# Fitting a nanobody to a Clostridial LysR-type protein

The site posed a mixed chemical problem: helices presented tyrosines among charged and amide side chains, beside a lysine-bearing N-terminal stretch. A binder had to cover aromatic surface while satisfying the polar groups around it. The target was an HTH LysR-type domain-containing protein from Clostridia, possibly a single domain of it, and the binder was a nanobody. All structures and effects on binding described here were computed, not measured.

Target: MYNLKYKIWLDNDGKVFGQGPYELLVRVKEKGSLSEAAKSMDMSYNKAFNLIKNIEGRLGFSLIKSKTGGVGGGFSLLTDDAENLLQTYAKFYKECEEALNNIFNKYFT

Starting nanobody: EVQLVESGGGLVQAGESLRLSCAASGSLFIISQMGWYRQPPGKQREGVAAININNNTNYAESVKGRFAISKANAKNTVYLQMNSLRPEDTAVYYCKVQRFNTDYWGQGTQVTVSS

This is the structural model for those sequences.
């Protein structure tokens, strides 16, 4: 029994967006915290922060609105642009997956 | 984080049926594949059934015609209907969910089929 696996990302002179950043932002939305989202992916806060800042620089818009808080850190929310990007990427990925699974089933089932 | 909870296992007699469920929690609007694996006593884990985003199903030869996989997308749940159970179907059954290229596994549920 074979399983289909693949990676797809958006590139513009370097990786702009893909499944990793997508997953991180989804978890920020769920947890309200970049720190907790990163922790859930076994990723340091600094690594997650730098990943987001690098991507924002390549995109030309912000993905996260952060507020500093007391003990335990601040809160993180997605920008409207990030929400739109997540929605668009999810639709794109699902269409790619449907097409690839159709091809996969022709040859390996 | 994706968490998987299997249920529906137990002790049954040969020829009887069981229905396994696996509920996935967390944000899951991209799930590439869901499936069931089993580990018989003293043997390696083996694939049983899988269902992809297009609802294409795939089965191990040993269970074809007896087992049926299905899913309820609104509940993020995959089911395994196991009919005409045999003693050799005795195993720990594991749920697997693939999100992108990452596989998530349940803790397993015991199915025991007595003669």
């Amino acid at each position: 029994m074979y399983n289909l696996k693949y990676k797809i990302w958006l590139d513009n002179d370097g990786k702009v967006f893909g499944q990793g950043p997508y997953e991180l932002l989804v978890r920020v939305k769920e947890k309200g915290s970049l720190s907790e989202a990163a922790k859930s992916m076994d990723m340091s806060y600094n690594k997650a922060f730098n990943l987001i800042k690098n991507i924002e620089g390549r995109l030309g818009f912000s993905l996260i609105k952060s507020k500093t808080g007391g003990v335990g850190g601040g809160f993180s929310l997605l920008t409207d642009d990030a929400e739109n990007l997540l929605q668009t990427y999810a639709k794109f990925y699902k269409e790619c997956e449907e097409a690839l699974n159709n091809i996969f089933n022709k040859y390996f089932t | 984080e994706v968490q998987l909870v299997e249920s529906g296992g137990g002790l049954v007699q040969a020829g009887e049926s069981l229905r396994l469920s696996c509920a996935a929690s967390g944000s899951l609007f991209i799930i590439s594949q869901m499936g069931w694996y089993r580990q018989p006593p003293g043997k390696q884990r083996e694939g049983v059934a899988a269902i992809n985003i297009n609802n294409n199903t795939n089965y191990a030869e040993s269970v074809k015609g007896r087992f049926a996989i299905s899913k309820a997308n609104a509940k993020n749940t995959v089911y395994l209907q196991m009919n005409s159970l045999r003693p050799e179907d005795t195993a720990v059954y594991y749920c697997k969910v693939q999100r992108f290229n990452t596989d998530y596994w349940g803790q397993g549920t015991q199915v025991t089929v007595s003669s």

Numbering runs sequentially along each chain, without an antibody scheme. Each design was compared with the incumbent, the best design up to that point.

## 1. S27R

Binder Ser27, in CDR1, hydrogen-bonded to and lay against target Glu30. Arginine here was predicted to bind more tightly, and this design became the incumbent. It formed a salt bridge with Glu30, which probably outweighed its closeness to the target's own Arg27. That target arginine also paired with binder Glu1, while binder Gln33 lost its hydrogen bond to target Asn3.

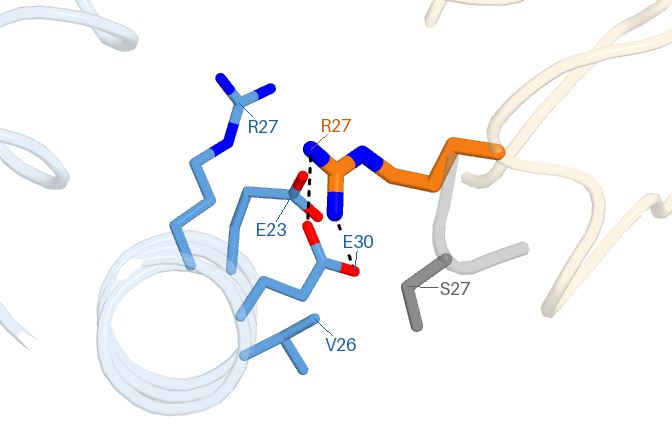
S27R is shown with target Glu23, Val26, Arg27 and Glu30, with the old side chain gray, the new one orange and target residues blue. In every panel, a dashed line is a polar contact in that particular model; a bond that most other predictions lack is treated as absent in the text.

## 2. Q33L

Gln33 of CDR1 now only grazed target Asn3. With leucine, predicted binding was essentially unchanged, and the incumbent stayed. Leucine rested against Asn3, but a nonpolar contact with an amide apparently offered little.

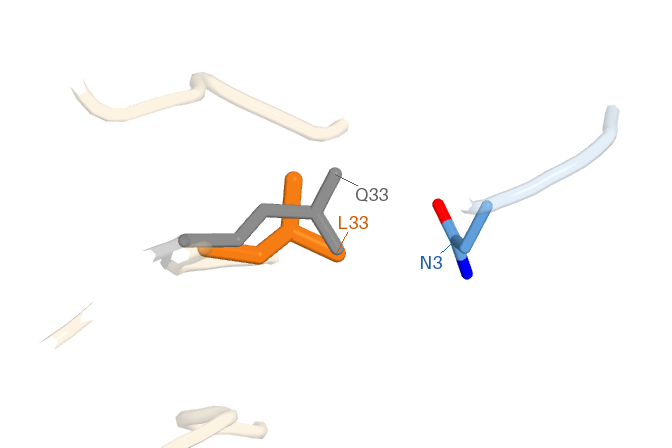
Q33L is shown with target Asn3.

## 3. F29Y, N58L and Y59F

Binder Phe29 lay against target Tyr22; in CDR2, Asn58 contacted target Met1 and Thr109, and Tyr59 brushed Met1. Together the changes were computed to be strongly unfavorable and were dropped. No reliable binding pose emerged, and the loss could not be assigned to any single change.

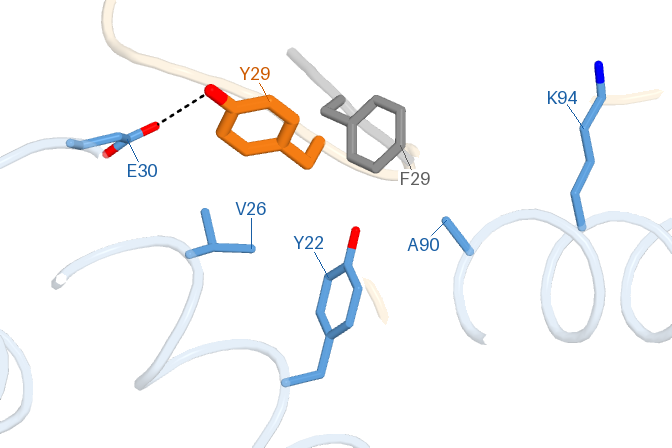
F29Y is shown with target Tyr22, Val26, Glu30, Ala90 and Lys94.

## 4. T102A

Thr102, in CDR3, made only glancing contact with target Gln19. The alanine design was predicted to bind more weakly and was set aside. Alanine had no lasting target contact. So small a contact change hardly explains the loss; threonine may have helped shape the loop.

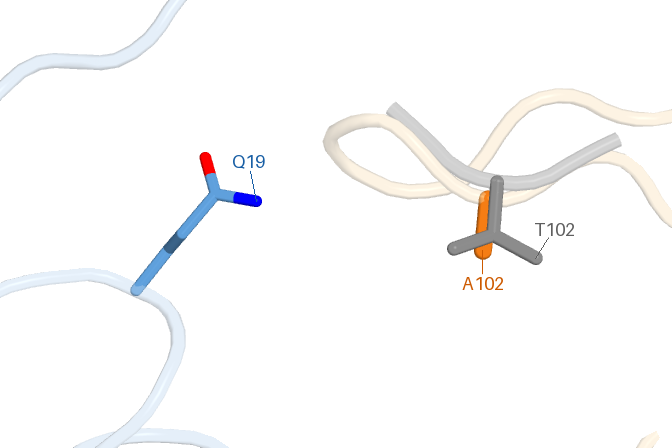
T102A is shown with target Gln19.

## 5. N101S

Binder Asn101, in CDR3, made a backbone hydrogen bond to target Lys5. Serine left predicted binding about the same and was not adopted. It hydrogen-bonded to the backbone of target Tyr6, suggesting that another small polar residue could serve here.

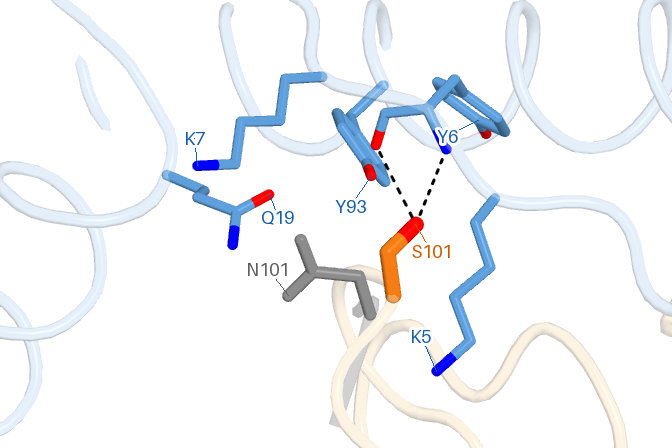
N101S is shown with target Lys5, Tyr6, Lys7, Gln19 and Tyr93.

## 6. N52D

Asn52 of CDR2 rested against the target's Asn101. Aspartate improved predicted binding and was carried forward. It kept the same contact, but its surroundings shifted: binder Asn56 moved its hydrogen bond from target Asn105 to Asn102, binder Lys96 bonded to target Asn3, and binder Ile30 left target Tyr22. The benefit may therefore have been indirect.

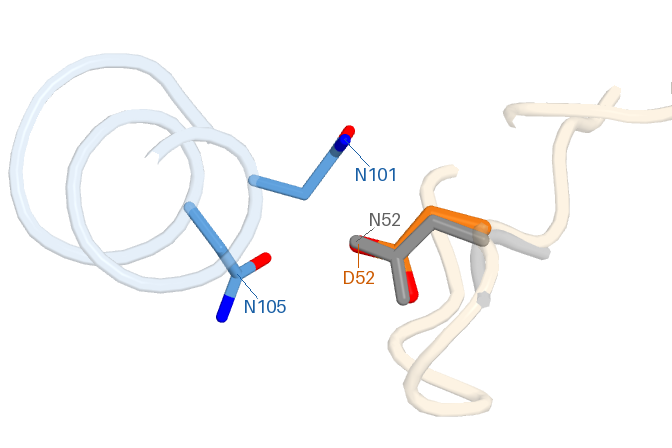
N52D is shown with target Asn101 and Asn105.

## 7. D103Y

Asp103, in CDR3, formed a salt bridge with target Lys5. Tyrosine sharply reduced predicted binding, so aspartate stayed. The complex could not be modelled with confidence. Replacing the lysine's charge partner with a bulky neutral ring was the likely cause.

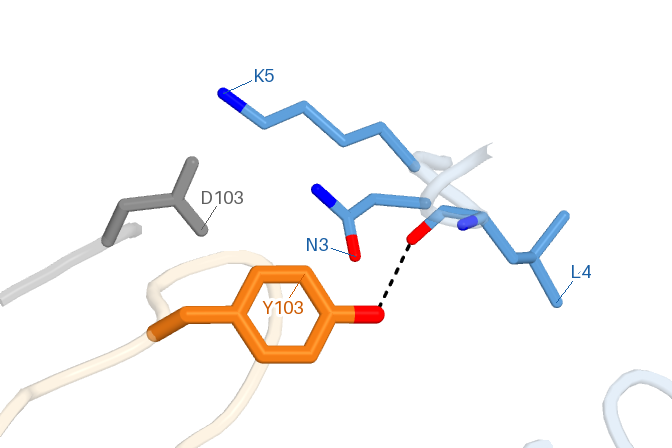
D103Y is shown with target Asn3, Leu4 and Lys5.

## 8. T57I

Thr57 of CDR2 scarcely reached target Asn105. The change was computed to be neutral and was not kept. Isoleucine held no persistent target contact, as suits a peripheral position. New contacts from binder Ser32 to target Glu97 and binder Phe100 to target Glu23 brought no evident gain.

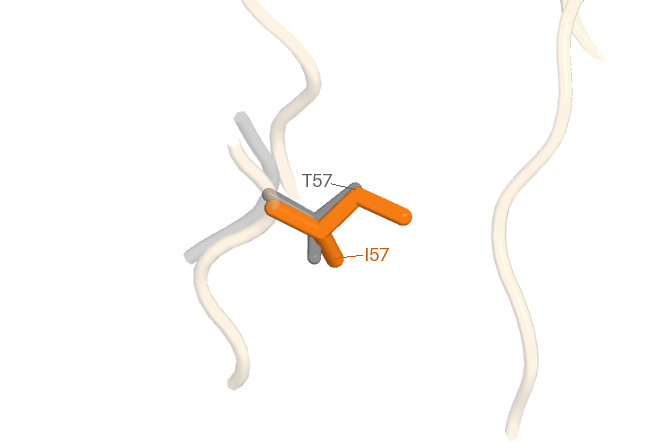
T57I is shown, with no target residue near enough to draw.

## 9. F29R, N56Q and N58F

Binder Phe29 contacted target Tyr22, and binder Asn58 contacted Met1 and Thr109. Binder Asn56 hydrogen-bonded to target Asn102 and lay against Asn105. The combination was predicted to bind far more weakly and was discarded.

Arg29 and Gln56 only skimmed Tyr22 and Asn105, respectively, and Phe58 settled against Asn105 and Thr109. Binder Asp52 traded its contact with target Asn101 for a hydrogen bond to Asn105. Disturbance of the CDR2 polar network was a plausible cause, though no change was isolated.

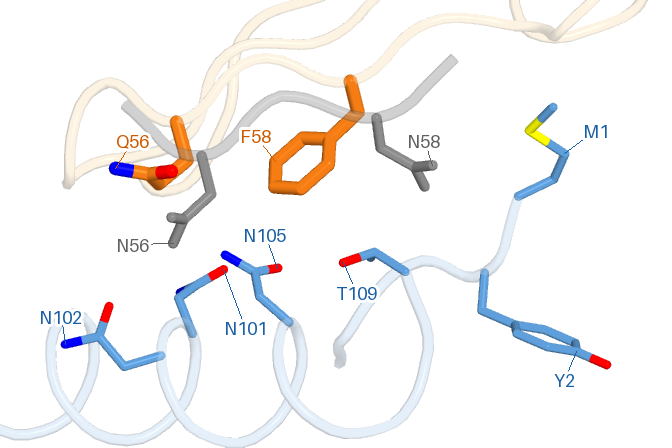
N58F and N56Q are shown with target Met1, Tyr2, Asn101, Asn102, Asn105 and Thr109.

## 10. N101K

In the incumbent, binder Asn101 lay along target Lys5, bonding to it through the backbone, and also hydrogen-bonded to the Tyr6 backbone. Lysine was computed to be highly unfavorable and was rejected. It yielded no dependable pose. Since serine had been tolerated, length or positive charge near target Lys5 and Lys7 was probably the difficulty.

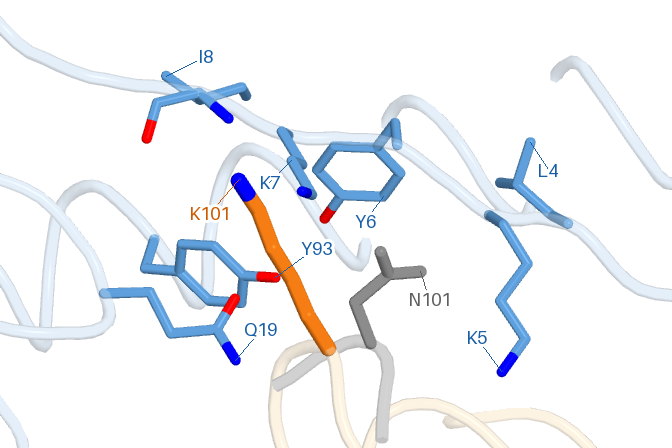
N101K, laid onto the earlier design's pose, is shown with target residues including Lys5, Tyr6 and Lys7.

## 11. N54T

Asn54 of CDR2 nestled against target Glu98 and Asn102, hydrogen-bonding to the Glu98 backbone and to Asn102. Predicted binding fell steeply with threonine, and the incumbent stood. No credible pose was found. An amide can both donate and accept hydrogen bonds, and the shorter, branched threonine probably could not span the same partners.

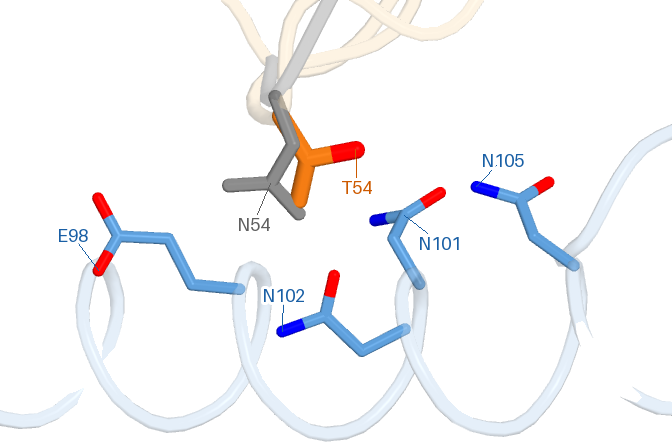
N54T is shown with target Glu98, Asn101, Asn102 and Asn105.

## 12. F29S, I30L and F100M

Binder Phe29 touched target Tyr22, and binder Ile30 touched Tyr93. Phe100 of CDR3 covered both tyrosines and target Gln19, to which its backbone hydrogen-bonded. This design was predicted to bind more tightly and became the incumbent.

Ser29 made no sustained contact, but Leu30 reached target Tyr22 and Lys94. Met100 kept the phenylalanine's contacts and added Glu23. The patch may have repacked more comfortably, although credit could not be divided among the changes. A ring at binder position 29 was evidently dispensable in this setting.

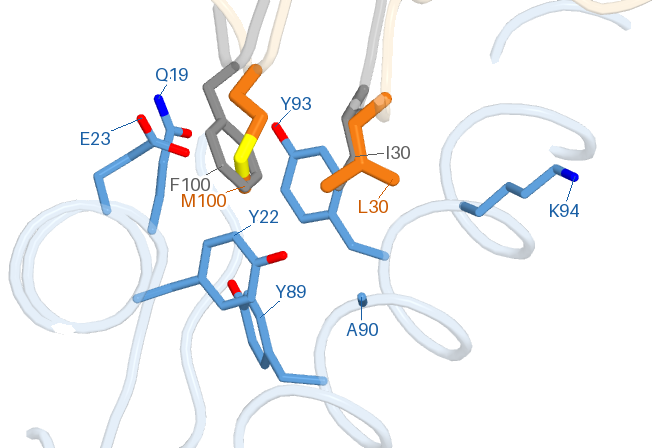
F100M and I30L are shown with target residues including Gln19, Tyr22, Glu23, Tyr93 and Lys94.

## 13. L30F and I53L

Binder Leu30 lay against target Tyr22 and Lys94, while Ile53 of CDR2 contacted target Lys94, Glu98 and Asn101. The pair was computed to be favorable, and both changes were kept. Phe30 contacted Tyr22, Ala90 and Tyr93, and Leu53 lay along Glu97, Glu98 and Asn101. A ring plausibly suited the tyrosine patch, but neither change was tested alone.

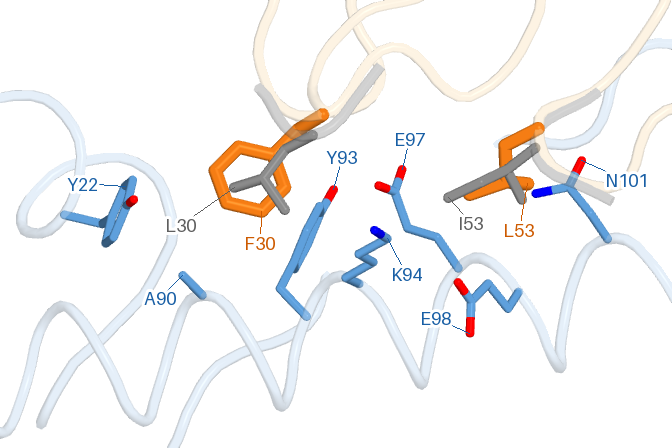
L30F and I53L are shown with target residues including Tyr22, Ala90, Tyr93, Glu97, Glu98 and Asn101.

## 14. R99P

Arg99 of CDR3 formed a salt bridge with target Glu23. With proline, predicted binding was reduced, so arginine remained. Proline had no stable target contact, though binder Arg27 took up Glu23. Binder Tyr37 and Lys96 lost their hydrogen bonds to target Asn3, and binder Gln98 lost its bond to the Leu4 backbone. Both the missing charge and a constrained loop may have contributed.

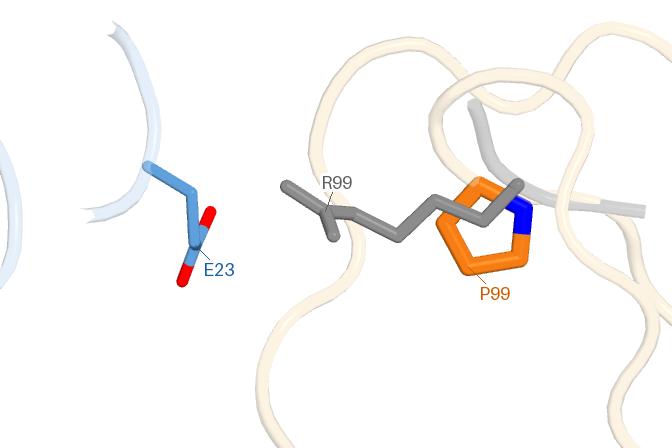
R99P is shown with target Glu23.

## 15. Y59G

Binder Tyr59 had only marginal contact with target Met1. Glycine made no clear difference to predicted binding and was not retained. It too only brushed Met1, while binder Tyr37 and Ala50 gained contact with that residue. The ring seemed to contribute little to the interface.

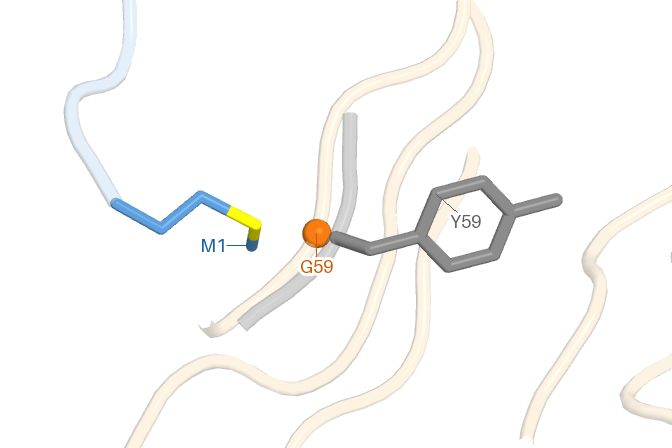
Y59G is shown with target Met1.

## 16. N56L

Binder Asn56 hydrogen-bonded to target Asn102 and rested on Asn105. The leucine design was predicted to bind more weakly and was dropped. Leucine kept the Asn105 contact but could not supply the hydrogen bond, and binder Leu53 and Asn54 lost their hold on target Glu98. The amide probably helped seat the whole loop.

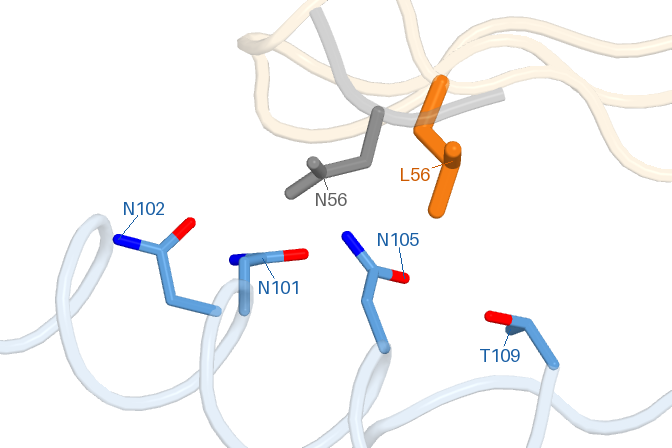
N56L is shown with target Asn101, Asn102, Asn105 and Thr109.

## 17. Q98I

Gln98 of CDR3 hydrogen-bonded to the target's Leu4 backbone and to Lys5, which it also lay against. Predicted binding was about level with isoleucine, leaving the incumbent in place. Isoleucine contacted target Asn3 and Lys5, and binder Lys96 lost its bond to Asn3. Added packing may have offset the lost hydrogen bonds.

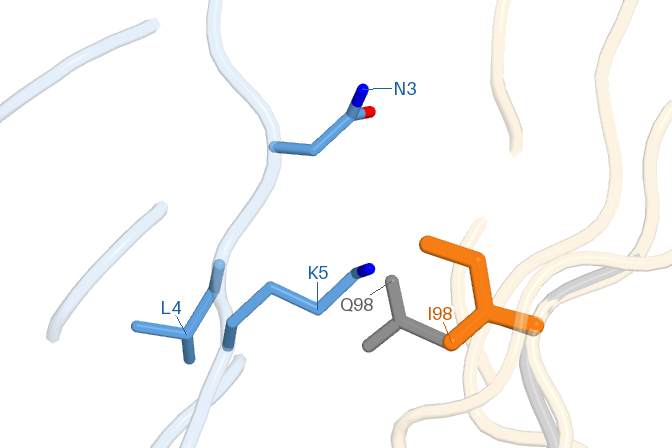
Q98I is shown with target Asn3, Leu4 and Lys5.

## What the predictions favor

The best design came from design 13 and was predicted to bind far more tightly than the starting nanobody, with a confidently modelled interface. It carried S27R, F29S, I30F, N52D, I53L and F100M.

Final nanobody: EVQLVESGGGLVQAGESLRLSCAASGRLSFISQMGWYRQPPGKQREGVAAIDLNNNTNYAESVKGRFAISKANAKNTVYLQMNSLRPEDTAVYYCKVQRMNTDYWGQGTQVTVSS

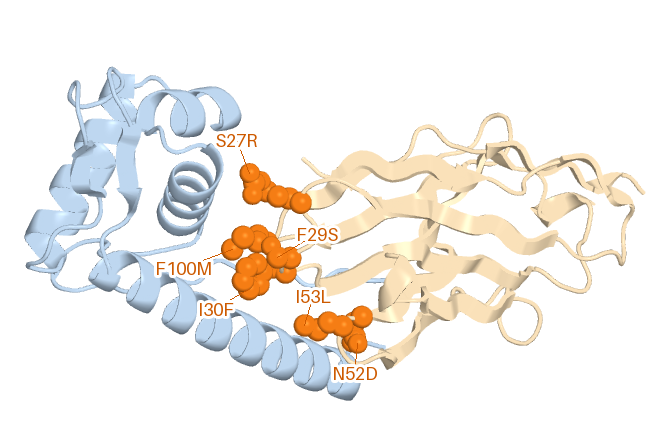
The final complex is shown with the target pale blue, the binder pale orange and side chains that differ from the start as orange spheres.

The predictions favored hydrophobic cover for target Tyr22 and Tyr93, supplied by binder Phe30 and Met100, with Leu53 along the helix bearing Glu97 and Glu98. These residues arrived in groups, so their individual worth remained uncertain. Around them, the models favored complementary charges: binder Arg27 for target Glu30, Arg99 for Glu23, and Asp103 for Lys5.

Facing target Glu98 through Asn105, they preferred short polar side chains, namely binder Asp52, Asn54 and Asn56. Binder position 101 accepted asparagine or serine beside the target's N-terminal backbone. Binder positions 33, 57, 59 and 98 each tolerated the substitution tried, without gain.

The changes to avoid, by these predictions, were replacing the amides at binder positions 54 and 56, removing the charges at 99 and 103, trimming Thr102 to alanine, and placing a long, positive side chain at 101.